Nanobody variants against the RNA-binding protein KhpA

The target is KhpA from Acidobacteriaceae: MTQSTQRTGEANSANANIVGLVIEIARALVDSPEAVSIETVEEEDATVIRLRVAPGDIGKIIGKQGRTARSLRTILTAASMKVKHRFALDIIEDSAPQV

The starting nanobody, numbered sequentially along its chain, is: EVQLVESGGGLVQPGGSLTLSCAASGFTFSNSYRAWYRQAPGKKRELVAGISSGGSTKYMDSVKGRFTISRDNAKNSVYLQMNSLRAEDTAVYYCATKELDDDPDANVKFIYRMWGQGTLVTVSS

The two are predicted to dock like this:
């Protein structure tokens, strides 16, 4: 019997807030927000946030010369320091359909 | 805009040669693993060749000695030289990259996994 229900969800809620921030920003930036999906993988030292986007949309998240991604990293770094937890954002563009 | 664009595909006779190119635009990929995959009709996509940022290469067995992967960081490009082509090499060839953007001063690292749209190689007499 695990003690999985003892947590009030505060740590899960804080991590869920950061995950929620990522998906909402991604949906706001891309051309196909309905194709955006997210999943998390817990590792010993970090939460890996896997963000999948439609073909052609990874460029909207990265931005010209990486400016958008750099700004997103700044925001997420500040948020992650508040919860004292490390994250990795693994952005996966689906394979392009054959033209 | 960030894109991976393959070129160099086409129709070639058995025994012939082709050079495939993959150029990345809108982003520099100096710390990346680059690879070529291929997919024939009705078959699963398979790794053909890969090259690390340090230049270490890996090839599937059936192409060893015939194909050479290389990279040119100044042109942000990766190449696949295909020699002694066979009918079984017929496929759509895809460029793929895994780019690590790791800032040691940040709590958050970014990893980008990107695919090109593919270039068709047909080997037929």
């Amino acid at each position: 019997m695990t003690q999985s229900t003892q947590r009030t969800g505060e740590a899960n809620s804080a991590n869920a807030n950061i995950v929620g921030l990522v998906i909402e920003i991604a949906r706001a930036l891309v051309d196909s927000p309905e194709a955006v999906s997210i999943e998390t993988v817990e590792e010993e030292d970090a939460t890996v946030i896997r963000l999948r986007v439609a073909p052609g949309d990874i460029g909207k998240i990265i931005g010209k010369q990486g400016r958008t991604a750099r700004s997103l990293r700044t925001i997420l770094t500040a948020a992650s320091m508040k919860v004292k937890h490390r994250f990795a954002l693994d952005i996966i563009e689906d394979s392009a359909p054959q033209v | 805009e960030v894109q991976l664009v393959e070129s160099g595909g086409g129709l070639v006779q058995p025994g012939g040669s082709l050079t495939l190119s993959c150029a990345a635009s809108g982003f520099t990929f100096s710390n990346s693993y680059r690879a070529w995959y291929r997919q024939a009709p009705g078959k699963k996509r398979e790794l053909v060749a890969g090259i690390s940022s340090g230049g270490s290469t890996k090839y599937m067995d059936s192409v060893k000695g015939r194909f050479t992967i290389s990279r040119d960081n100044a042109k942000n490009s990766v190449y696949l030289q295909m020699n002694s082509l066979r009918a079984e090499d017929t496929a759509v060839y895809y460029c793929a990259t895994k780019e690590l953007d790791d800032d040691p001063d940040a709590n958050v690292k970014f990893i980008y996994r990107m695919w090109g749209q593919g270039t068709l190689v047909t080997v037929s007499s």

All structures and binding outcomes here are computed predictions, not measurements.

1. F110Q/R113Y, both in the binder's CDR3, scores below the starting design. F110 originally lies against target A69, L72, R73 and L89, while R113 forms a salt bridge with target D90. The mutant has no reliably modelled placement, so lost hydrophobic packing and lost charge are both only plausible causes. The start remains the working design.

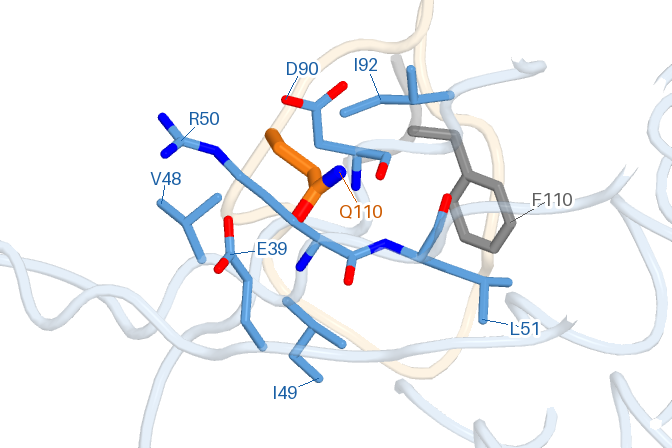
F110Q overlaid on the earlier pose, with the old side chain gray, the new one orange, and target residues including R50, D90 and I92 blue. In every panel, a dashed line is a polar contact in that particular model; a bond that most other predictions lack is treated as absent in the text.

2. F27W/F110Y, spanning CDR1 and CDR3, underperforms the working design in silico. Binder F27 rests on target I62 and G66, and F110 faces a largely nonpolar patch. Both replacements stay aromatic, but a larger ring or an added hydroxyl may fit poorly. The model cannot place either with confidence.

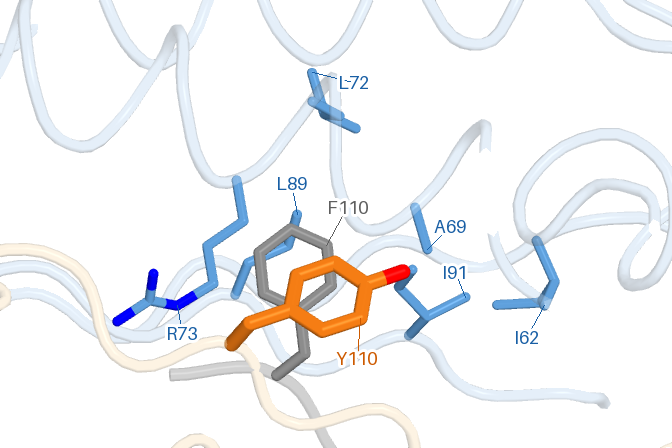
F110Y with target I62, A69, L72, R73, L89 and I91.

3. With D101G/Y112Q in CDR3, predicted affinity is lower. Glycine cannot make the salt bridge from binder D101 to target R73, and glutamine is a polar substitute for a ring that touches target I58, I62, A69 and I91. Either loss could matter, though the mutant's own contacts are uncertain.

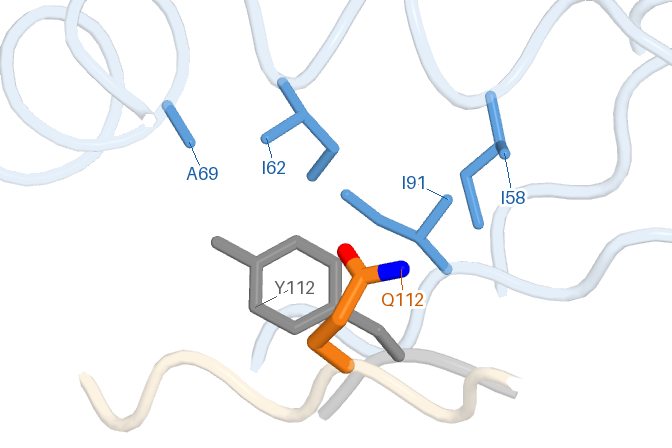
Y112Q with target I58, I62, A69 and I91.

4. The CDR3 pair V108H/F110E is predicted to be harmful. Binder V108 sits against target L76 and F87, next to the patch that F110 covers between helix and strand. No dependable complex emerges, but burying polar or charged groups along this surface would probably be costly.

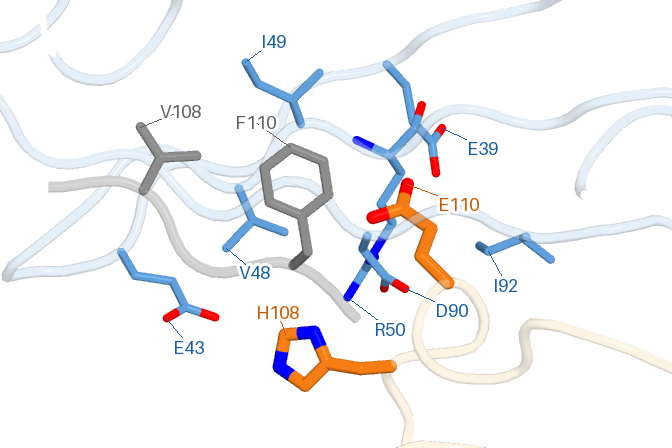
V108H/F110E overlaid on the earlier pose, with target residues including E39, R50, D90 and I92.

5. F27Y/F110W scores below the working design. It adds a hydroxyl to the CDR1 ring beside target I62 and G66, and enlarges the CDR3 ring beside target A69 and L89. The binding geometry is unresolved, but as in mutant 2, keeping both sites aromatic is not enough.

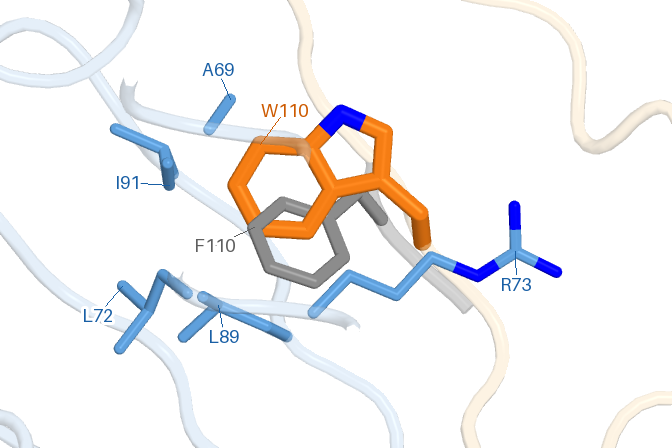
F110W with target A69, L72, R73, L89 and I91.

6. Under F110W/Y112F, the modelled interface deteriorates. Both original rings touch target A69, so tryptophan might crowd its neighbour, while phenylalanine removes the hydroxyl at binder position 112. Without a trustworthy pose, neither explanation can be preferred.

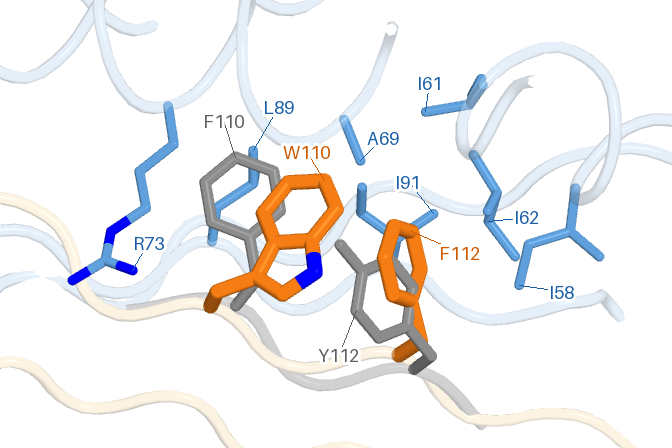
F110W/Y112F with target residues including I58, I62, A69, R73 and I91.

7. N107D/V108I, at adjacent CDR3 positions, underperforms in silico. Binder N107 hydrogen-bonds to target S80, and aspartate trades its amide donor for a negative charge. Isoleucine adds bulk where V108 meets target L76 and F87. Modest as these replacements are, the mutant's placement becomes uncertain.

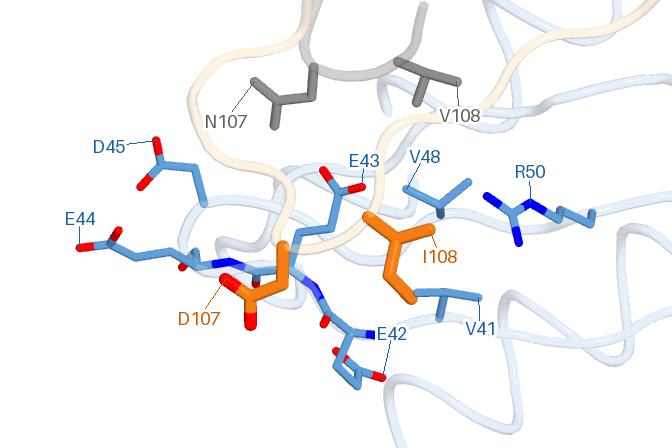
N107D/V108I overlaid on the earlier pose, with target V41 to D45, V48 and R50.

8. Predicted affinity is lower for D101W/K109F, both in CDR3. Tryptophan gives up the charge that pairs with target R73. Binder K109 touches target A88 and makes backbone hydrogen bonds with F87 and L89, which phenylalanine could in principle keep. The lost salt bridge is a reasonable suspect, but the model offers no firm structure to check.

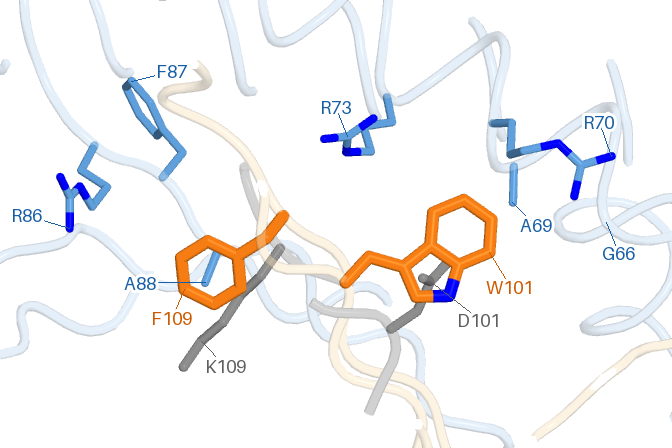
D101W/K109F with target residues including R70, R73, R86, F87 and A88.

9. F27Y/Y112R is predicted to be harmful. Arginine brings a charge to the site where binder Y112 lies among target I58, I62 and I91, which seems a poor match. The new hydroxyl at binder position 27 may also contribute, and neither side chain is reliably located.

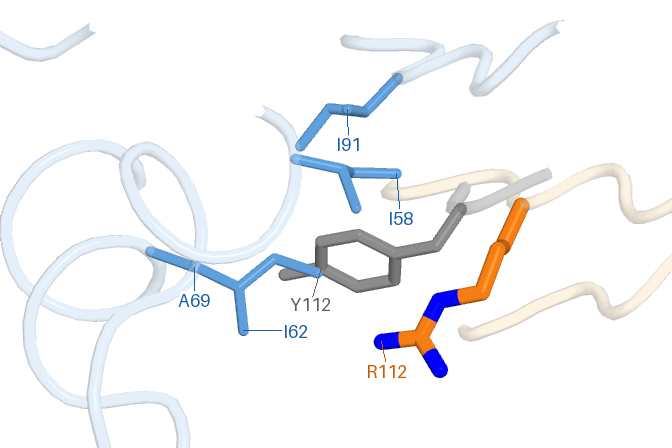
Y112R with target I58, I62, A69 and I91.

10. N107P/K109P scores below the working design. Both binder residues pair through their backbones with the target strand, N107 with F87, and K109 with F87 and L89. Proline lacks an amide hydrogen and restricts the backbone, so it probably disturbs this pairing, although the resulting arrangement is unclear.

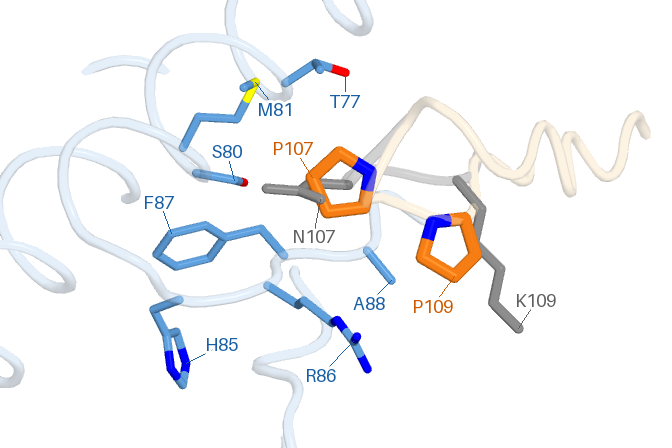
N107P/K109P with target residues including S80, R86, F87 and A88.

11. The modelled interface deteriorates with F110D/M114F in CDR3. Aspartate puts a short, charged group where the ring covered target L72 and L89, and phenylalanine replaces a flexible methionine against target I58. No convincing pose results. Lost hydrophobic cover is a likely cost, but the two effects cannot be separated.

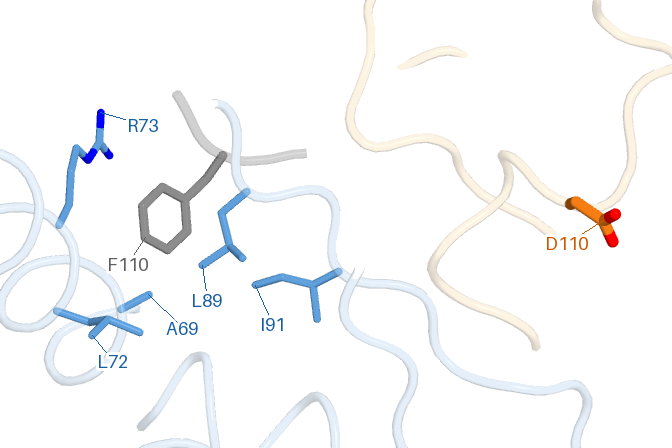
F110D overlaid on the earlier pose, with target A69, L72, R73, L89 and I91.

12. D101E/I111V, both in CDR3, outperforms the working design in silico. Binder E101 keeps the salt bridge to target R73, and V111 keeps both the backbone bonds to target L89 and I91 and the contact with D90. Glutamate's longer reach may ease the charge pairing, but the unchanged contacts do not explain the gain. Both replacements enter the working design.

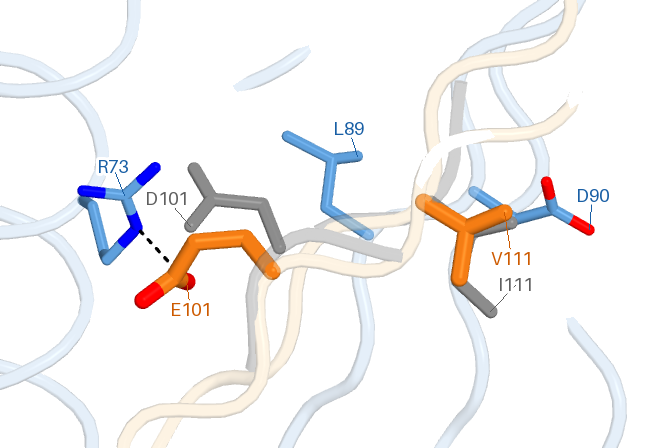
D101E/I111V with target R73, L89 and D90.

13. V108I/F110L scores far below the new working design. Binder V108 and F110 both touch target L76 there, with V108 also on F87 and F110 on A69, L72, R73 and L89. Enlarging one side chain while shrinking the other may upset their shared packing. The mutant cannot be placed reliably, and neither replacement can be blamed alone.

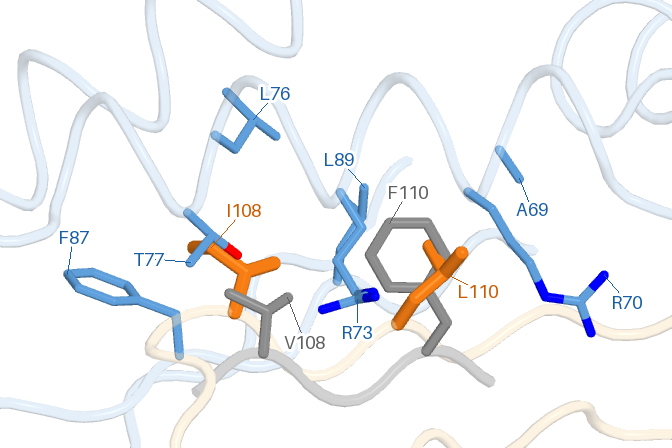
V108I/F110L with target residues including A69, R73, L76, F87 and L89.

14. For V111L/R113T, predicted affinity is much lower. Threonine cannot reproduce the salt bridge from binder R113 to target D90 and offers less surface to target I92. Leucine also removes the beta branching that favors a strand at binder position 111. Both could loosen the strand pairing, though the pose is too uncertain to show it.

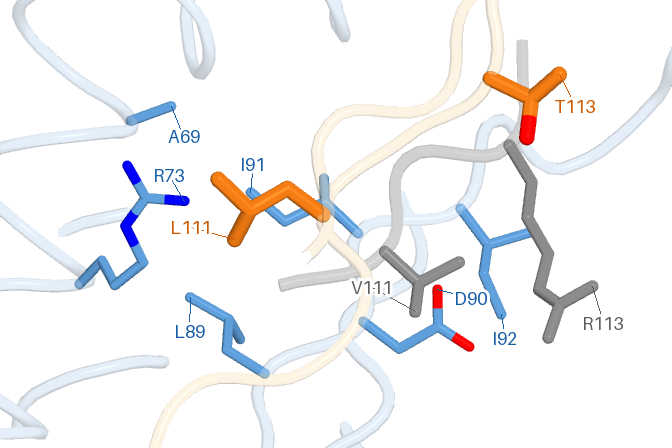
V111L/R113T with target residues including L89, D90, I91 and I92.

15. F110L/V111I scores far above the working design. Binder L110 keeps contact with target A69, R73 and L89, leaves L72 and L76, and gains R70. I111 restores the starting residue with the same contacts as valine. Elsewhere, binder E101 gains a salt bridge to target R70, binder D102 gains one to target R86, and binder N107 now touches target T77. The smaller leucine may let CDR3 settle differently along the helix. It also appears in mutant 13, however, so any benefit seems to depend on its neighbours at 108 and 111. This mutant becomes the working design, with E101 retained.

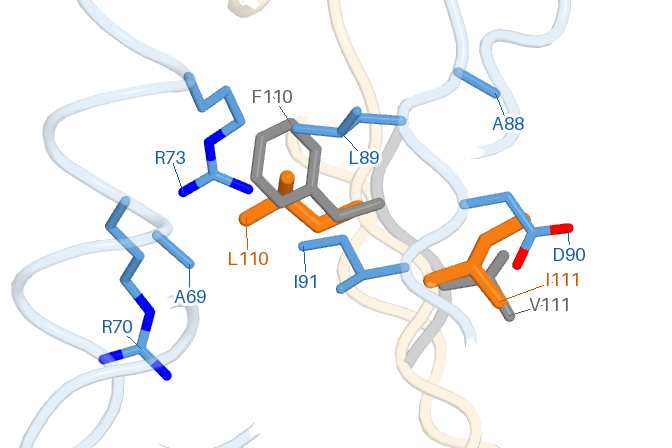
F110L/V111I with target residues including A69, R70, R73, L89 and D90.

16. With N107L/I111L, the modelled interface deteriorates sharply. Binder L107 touches target T77 and M81 and makes a backbone hydrogen bond to R86, but the bonds to S80 and F87 are gone. L111 keeps the contacts of isoleucine. The salt bridge from binder D102 to target R86 and a backbone bond from binder G26 to target Q65 also disappear, and binder R113 comes close to the like-charged target R50. The added hydrophobic contact apparently fails to repay these polar losses.

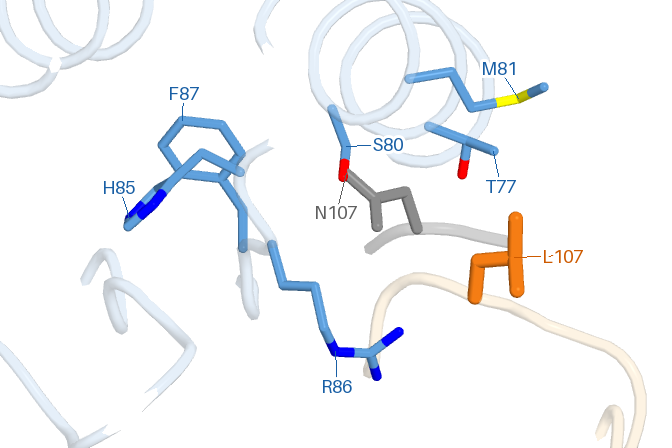
N107L with target T77, S80, M81, H85, R86 and F87.

17. N107T/V108I underperforms by a wide margin in silico, and its binding mode is unresolved. Threonine may be too short to reach target S80 as asparagine does, and isoleucine may crowd target R73, L76 and F87. Every mutant carrying V108I has lost ground, which suggests a tight site, although that replacement never appears alone.

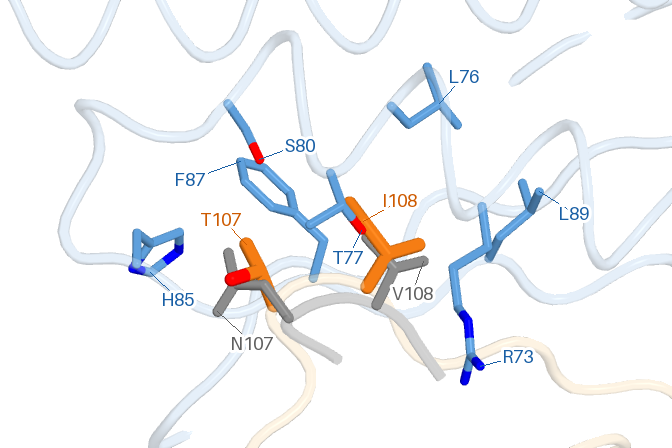
N107T/V108I with target residues including R73, L76, T77, S80 and F87.

18. V108L/R113H is predicted to be very harmful. Leucine again enlarges the side chain facing target L76 and F87, while histidine, shorter than arginine and mostly neutral, is unlikely to maintain the salt bridge to target D90. These readings rest on the old contacts, since the new ones cannot be trusted.

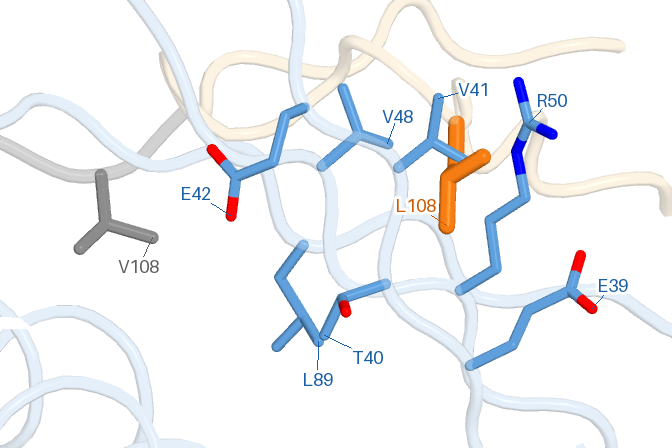
V108L overlaid on the earlier pose, with target E39 to E42, V48, R50 and L89.

19. Predicted affinity is far lower with L110D/Y112L. Aspartate might seem suited to nearby target R70 and R73, but it removes the nonpolar surface that meets A69 and L89. Leucine at binder position 112 offers less area than tyrosine to target I62, A69 and I91. The model settles on no credible complex, and the working design stands.

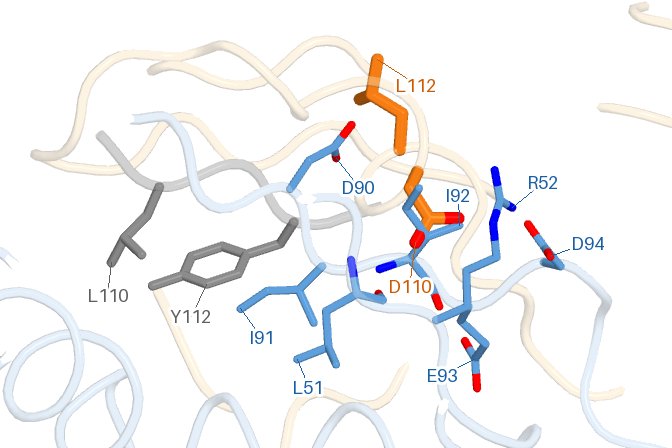
L110D/Y112L overlaid on the earlier pose, with target L51, R52 and D90 to D94.

The best design overall is mutant 15, which differs from the start by D101E/F110L, scores far above it and has a confidently predicted interface: EVQLVESGGGLVQPGGSLTLSCAASGFTFSNSYRAWYRQAPGKKRELVAGISSGGSTKYMDSVKGRFTISRDNAKNSVYLQMNSLRAEDTAVYYCATKELEDDPDANVKLIYRMWGQGTLVTVSS

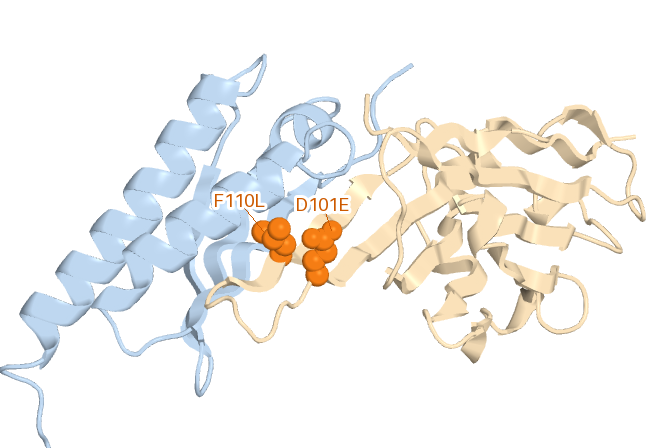
The final complex, with the target pale blue, the binder pale orange and the side chains of D101E/F110L as orange spheres.

The predictions favor a binder whose CDR3 runs as a strand alongside the target's own. Binder N107, K109, I111 and R113 make backbone hydrogen bonds along target F87, L89, I91 and E93. Asparagine at 107 adds a bond to target S80, and arginine at 113 pairs with target D90. Position 111 appears to suit a beta-branched residue, since valine and isoleucine each occur in an improved design.

Between these residues, the favored side chains are hydrophobic and closely sized: valine at 108 against target L76 and F87, leucine at 110 against A69 and L89, and tyrosine at 112 against I62 and I91. The support for L110 holds only alongside V108 and I111. Acidic residues complement the target's arginines, with binder E101 reaching R70 and R73, and binder D102 reaching R86. At the margins, binder V2, G26 and F27 meet the target stretch from I62 to G66, binder M114 touches target I58, and binder W115 lies against target E93, S95 and A96.

The predictions disfavor proline in the pairing strand, polar or charged replacements at 108, 110 and 112, extra bulk at 27, 108 or 110, and loss of the amide at 107 or the charges at 101 and 113. Because every mutant changes two positions, each of these preferences is an inference from paired replacements.